The binder covers a patch of loops and adjoining helices on hydroxymethylglutaryl-CoA lyase from Bacteroidota, a surface that mixes nonpolar side chains with both acidic and basic ones. All complex structures here are predictions, and every effect on binding is computed from them rather than measured.

Target sequence: MTIYNMTKIAVVECPRDAWQGLKDFIPTKEKVSHIKSLAKCGFHTIDAGSFVSPRAMPQMADAKELFGAIESIRCETETKFLSIIASEGGAKRASEFDFIDAWGYPFSVSEEFQLRNSRKNIQNGLEDLKRVKEIADKQGVELVVYLSMAFGNPYGEQYHHDIVYERLVMAQDAGADLISLSDTTGEGTTEKVIELCRMMSKVASVPWGAHMHSTYDDAMIKTKAAISAGCTRIDTALKGFGGCPFASNALIGNMPTEKVLTAIEGLEGYTHQLDPLEIESAYNSALNVFGGKH

Starting minibinder, 90 residues: MSEENRNKLRVAFFYLGLDLEDAEELLAAALELSPDEIEAKAREKYERAVEEAKEDGEDDAELSPEELEEVFAFIRSVLEEAKEEAAEES

The target loop from Phe51 to Pro58 presents Arg55, which hydrogen-bonds to the binder backbone at several points. Binder Phe14 and Leu20 rest against target Phe25, and binder Glu21 pairs with target Lys64. Elsewhere on the patch, binder Asp56 and Glu58 reach target Lys92 and Ser87, respectively. Each variant is built on and compared with the best design so far, called the template.

If the binder takes on D19F and Y46E, its engagement with the target is predicted to be severely impaired. Binder Asp19, in a loop, only grazes target Pro54, Ala61 and Lys64, and Tyr46 in helix 3 only grazes target Arg55. The variant cannot be placed reliably, and such light contacts do not explain why. The starting design remains the template.

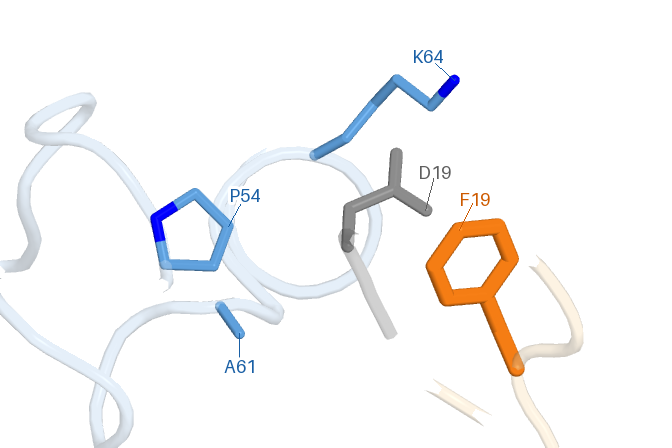
D19F overlaid on the earlier pose near target Pro54, Ala61 and Lys64, with the old side chain gray, the new one orange and target residues blue. Here and below, any dashes link polar atoms that lie close in one sampled model; some don't hold up in repeat predictions, and the text doesn't count them.

What the D60Y, L63A variant does to predicted binding is improve it. Binder loop residue 60 gives up its backbone hydrogen bond to target Arg55 but, as tyrosine, still lies against target Arg119. Shortening binder Leu63 removes most of its contact with Arg55, while Glu67 in binder helix 4 gains a salt bridge to that arginine. The smaller side chain may make room for this pairing, although neither replacement is tested alone. Both are carried forward.

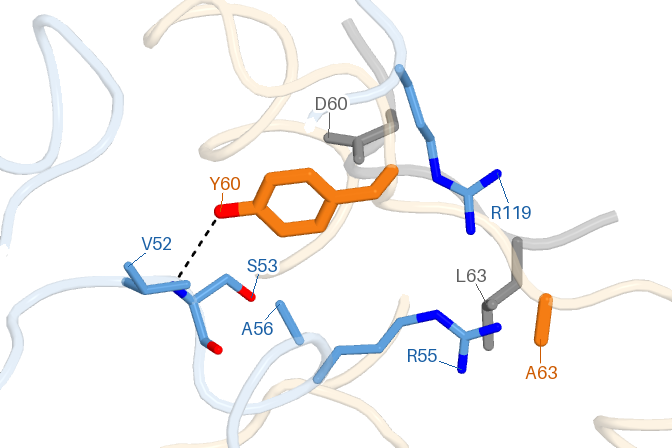
D60Y and L63A with target Val52, Ser53, Arg55, Ala56 and Arg119.

In essence, Y15K with G17N pushes modelled binding upward. In binder helix 1, Lys15 keeps the backbone hydrogen bond to target Arg55 but loses the tyrosine's contact with target Pro58. Where binder Gly17 merely brushed the target loop, Asn17 lies against Arg55 and hydrogen-bonds to its backbone and to target Ser53. A short amide plausibly suits these exposed polar groups. This variant becomes the template.

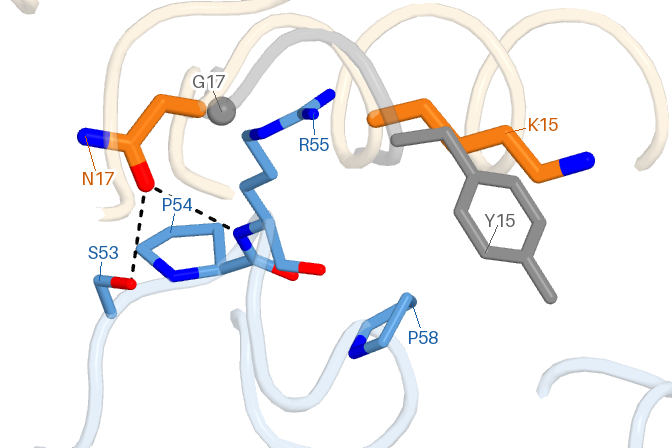
G17N and Y15K with target Ser53, Pro54, Arg55 and Pro58.

The L20D, D56N variant is classified by the prediction as strongly affinity-reducing. Leu20, in binder helix 2, contacts target Phe25, Asp62 and Glu65 and shares a backbone hydrogen bond with target Ala61. Aspartate loses Phe25 and that bond, and puts a negative charge near Glu65, a likely penalty despite new polar contacts. Binder Asn56 still touches target Gly89, but binder Lys15 and Asn17 each lose a hydrogen bond. The template is unchanged.

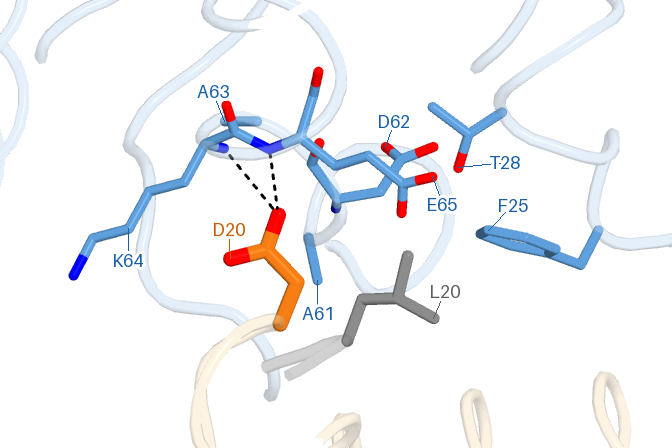
L20D with target Phe25, Thr28 and Ala61 through Glu65.

Put simply, F14V, D56K and A61E are expected to make the binder hold much less tightly. No dependable complex emerges. In the template, binder Phe14 spans target Phe25, Pro58 and Ala61, a nonpolar surface that valine is probably too small to cover. Lysine at binder position 56 may also be repelled by target Lys92, while the binder's own Ala61 has little contact to lose. None of the replacements is kept.

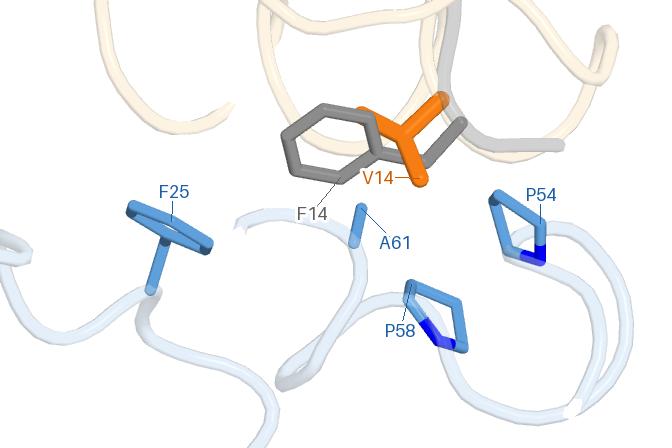
F14V with target Phe25, Pro54, Pro58 and Ala61.

If the binder takes on V11P, E58H and Y60F, its engagement is predicted to be enhanced. Binder position 11 makes little contact before or after. His58 gives up the glutamate's bonds to target Ser87, Gly90 and Arg93, and the ring at binder position 60 moves from target Ala56 and Arg119 to Ser53 and Arg55. Binder Asp59 gains contact with target Val52 and a hydrogen bond to the Ser53 backbone, although binder Asn17 loses its bond to that serine. The benefit may therefore come from a reseating of the whole binder loop. All three replacements enter the template.

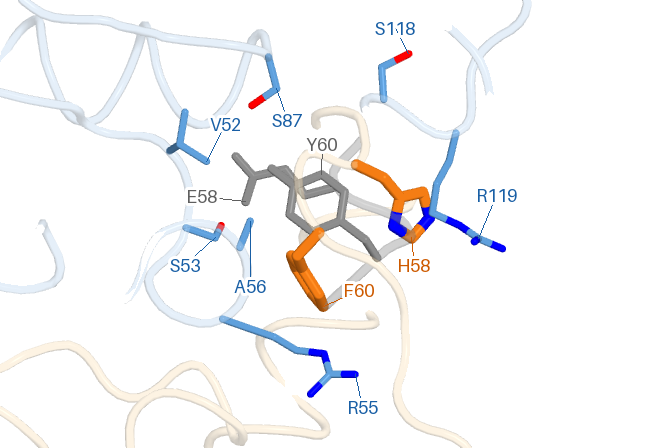
Y60F and E58H with target Val52, Ser53, Arg55, Ser87 and Arg119.

The effect of D19V with F60Y on computed binding is to reduce it sharply. Binder Asp19 is peripheral, whereas Phe60 sits against target Ser53 and Arg55. The added hydroxyl might fit the reseated loop poorly, but tyrosine served in earlier templates, and losing Asp19 could equally be responsible. With no trustworthy pose the cause stays open, and the template stands.

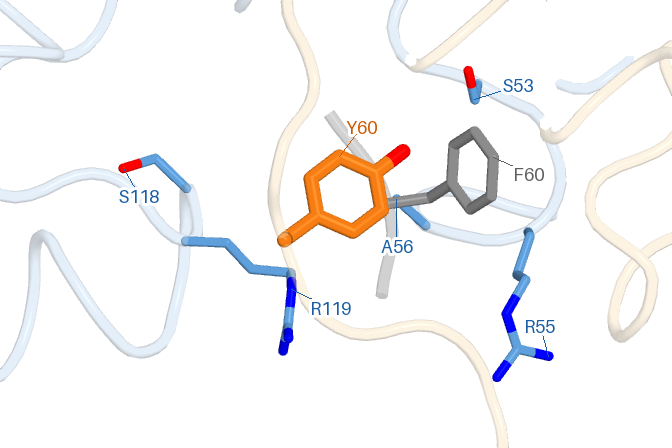
F60Y overlaid on the earlier pose near target Ser53, Arg55, Ala56, Ser118 and Arg119.

Taken together, R10I, N17Y and D59E push predicted binding far downward. Binder Arg10 has no stable contact, but Asn17 bonds to the backbone of target Arg55. Binder Asp59 nestles against target Val52 and Ala86, hydrogen-bonds to Ser53 and Ser87, and pairs with Arg93. Glutamate keeps the charge yet may be too long for this network, and tyrosine may crowd position 17. The variant has no reliable placement to confirm either idea and is dropped.

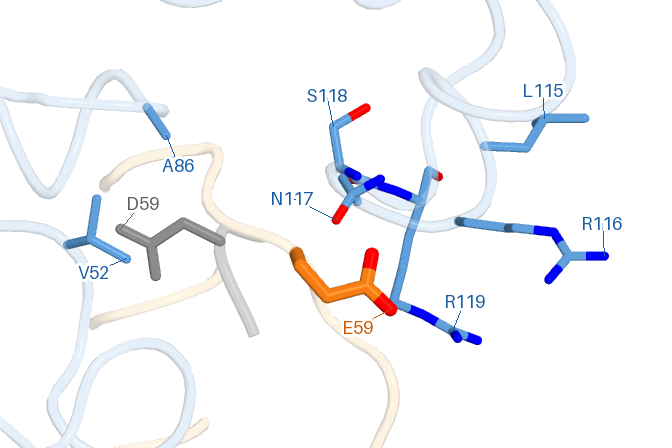
D59E overlaid on the earlier pose near target Val52, Ala86 and Leu115 through Arg119.

For K15D, L18I and F60L, the computed classification is strongly affinity-reducing. Binder residue 15 retains its backbone bond to target Arg55, and residue 18 still only skims target Pro54. Leu60 keeps contact with Arg55 but not target Ser53, and binder Asp56 loses its packing against target Gly89 and its salt bridge to Lys92. Leucine may support this stretch of the binder less well than a flat ring. The template is retained.

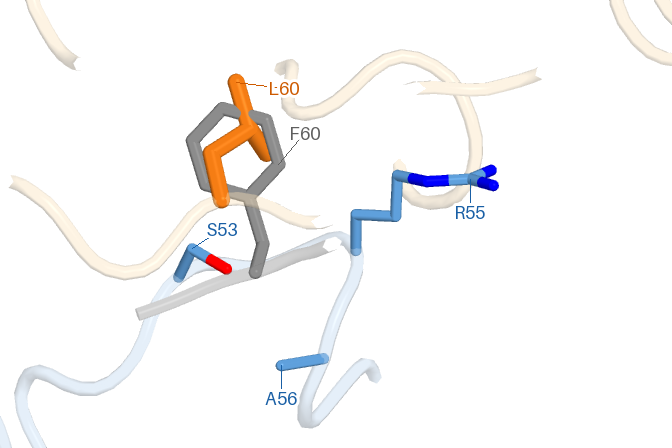
F60L with target Ser53, Arg55 and Ala56.

In plain terms, L20V, F60V and A61D make the modelled binder stick far less tightly. Binder Val20 preserves contact with target Phe25, and binder Asp61 adds a salt bridge to target Arg55. However, Val60 leaves target Ser53 and Arg55, the binder shifts, and its Glu21 parts from target Lys64. One new charge pair apparently cannot offset these losses, and the variant is set aside.

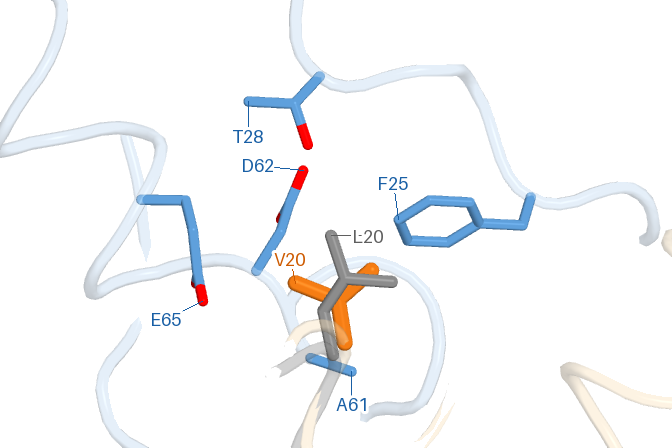
L20V with target Phe25, Thr28, Ala61, Asp62 and Glu65.

If the binder takes on N17G, H58D and E69A, its engagement is expected to be impaired. Binder Asp58 gains bonds to target Ser87 and Arg93, but neighbouring Asp59 loses its hold on target Val52 and the Ser53 backbone, so the two acids may compete for one site. Gly17 forfeits the asparagine's contacts with target Arg55, while binder position 69 stays off the interface. The template does not change.

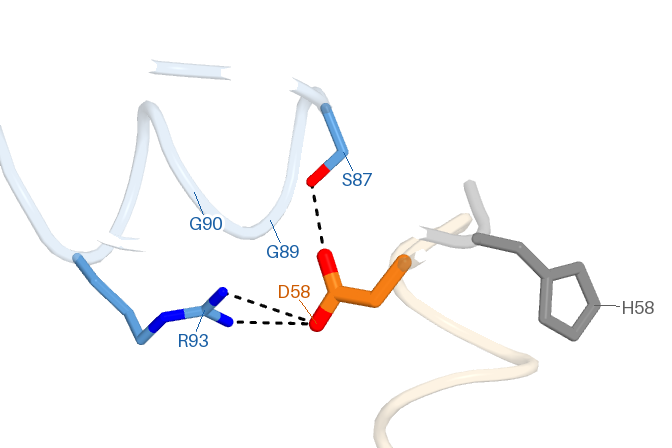
H58D with target Ser87, Gly89, Gly90 and Arg93.

What Y46D, G57L and F60W do to predicted binding is reduce it greatly. Binder Tyr46 and Gly57 have only glancing contacts, with target Arg55 and Ser87 respectively, but may help maintain the binder's shape. Tryptophan may be too bulky where Phe60 meets target Ser53 and Arg55. The complex is too uncertain to separate these possibilities, and nothing is carried forward.

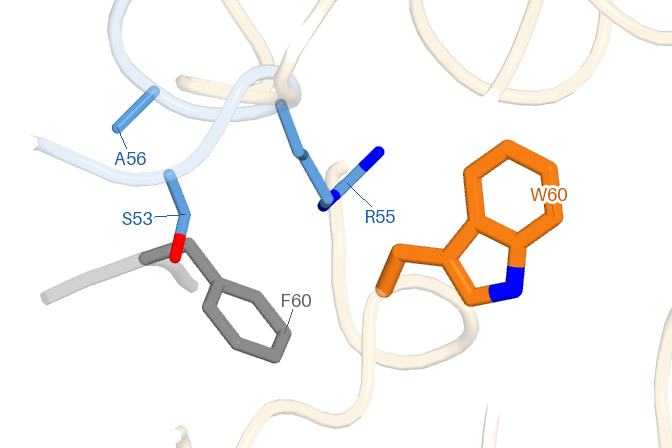
F60W overlaid on the earlier pose near target Ser53, Arg55 and Ala56.

In short, N17Q, L18M and E67R drive computed binding steeply downward. No convincing pose is found. Reversing the charge of binder Glu67 removes the partner of target Arg55 and probably introduces repulsion. Glutamine may also overshoot the backbone bond made by binder Asn17, whereas Leu18 hardly meets the target. The template stays.

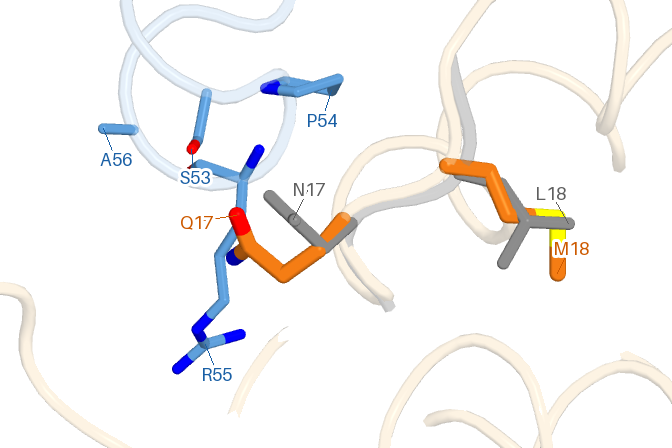
N17Q and L18M overlaid on the earlier pose near target Ser53 through Ala56.

The D56N, D59Y, A61N variant falls in the strongly affinity-reducing class by prediction. Asp56, in binder helix 3, holds target Gly89 and Lys92, but neutral Asn56 makes no lasting contact. Binder Tyr59 exchanges the aspartate's entire network for contact with target Arg119, while Asn61 keeps the backbone bond to target Arg55. Removing two acids from a basic patch is a plausible cause. The variant is not adopted.

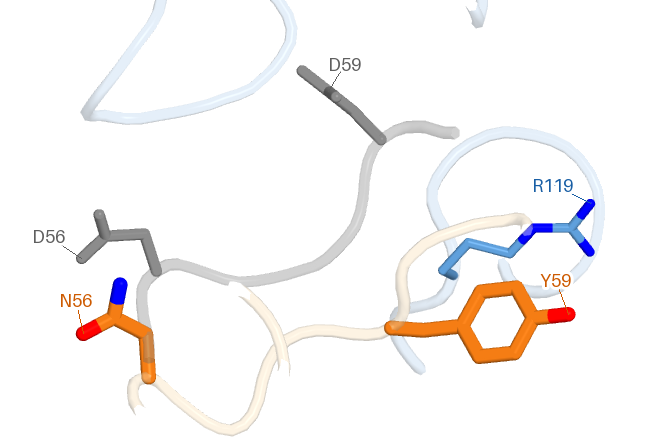
D59Y and D56N near target Arg119, with the old binder overlaid on the new pose.

Put simply, G57Q and E67Y are predicted to loosen the binder's grip considerably. Binder Gln57, like the glycine, scarcely reaches target Ser87, but nearby Asp59 loses contact with target Val52 and Ala86, perhaps because the loop needs glycine's flexibility. Binder Tyr67 cannot replace the salt bridge to target Arg55. The template is kept.

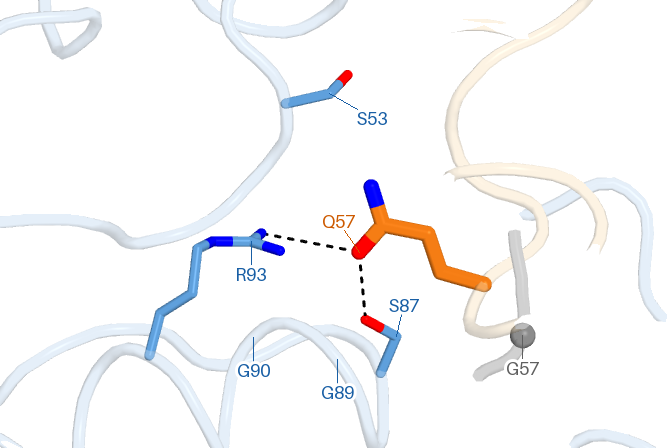
G57Q with target Ser53, Ser87, Gly89, Gly90 and Arg93.

If the binder takes on F14I and F60L, its modelled engagement is heavily impaired. Binder Ile14 touches target Pro54, Pro58 and Ala61 but loses Phe25 and the backbone bond to Arg55. Leu60 again misses target Ser53, and binder Asp59 loses its hydrogen bond to target Ser87. Nonpolar character alone seems insufficient at one or both positions, and neither replacement is kept.

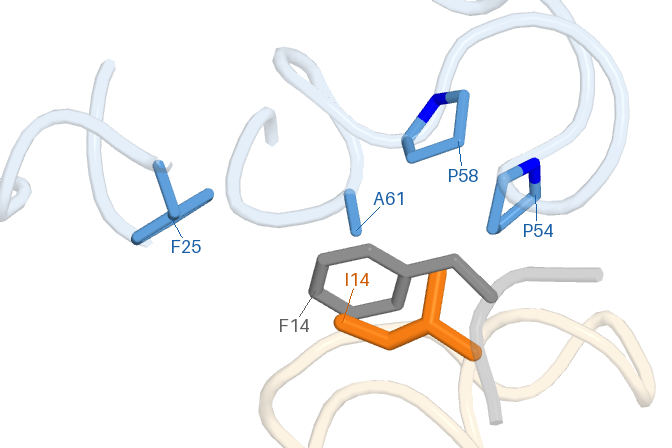
F14I with target Phe25, Pro54, Pro58 and Ala61.

The best design overall carries V11P, Y15K, G17N, E58H, D60F and L63A relative to the start. Its predicted binding is far better, and its interface is modelled with confidence.

Final sequence: MSEENRNKLRPAFFKLNLDLEDAEELLAAALELSPDEIEAKAREKYERAVEEAKEDGHDFAEASPEELEEVFAFIRSVLEEAKEEAAEES

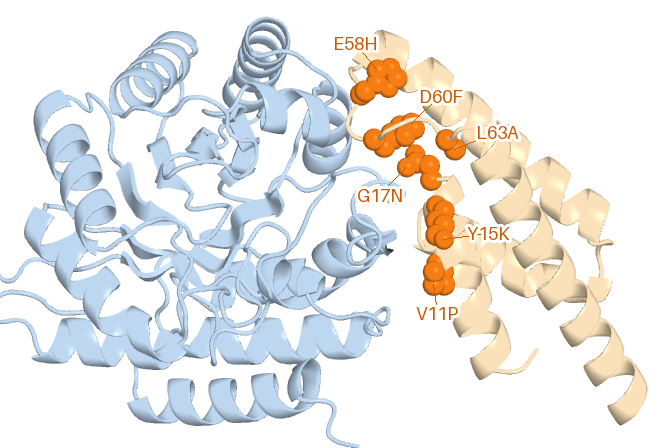
The final complex, with the target pale blue, the binder pale orange and side chains that differ from the start as orange spheres.

Because every variant combines replacements, preferences at single positions are inferences. The predictions favor a binder that surrounds target Arg55 with backbone hydrogen bonds, a short amide at position 17, a phenyl ring at 60 and an acid at 67. They favor binder Phe14 and Leu20 over the nonpolar surface around target Phe25, with binder Glu21, Asp56 and Asp59 facing target Lys64, Lys92 and Arg93, respectively. They disfavor smaller aliphatic residues at binder positions 14 and 60, an acid at 20, larger side chains at 17, 57 and 59, and loss of the negative charge at 56 or 67.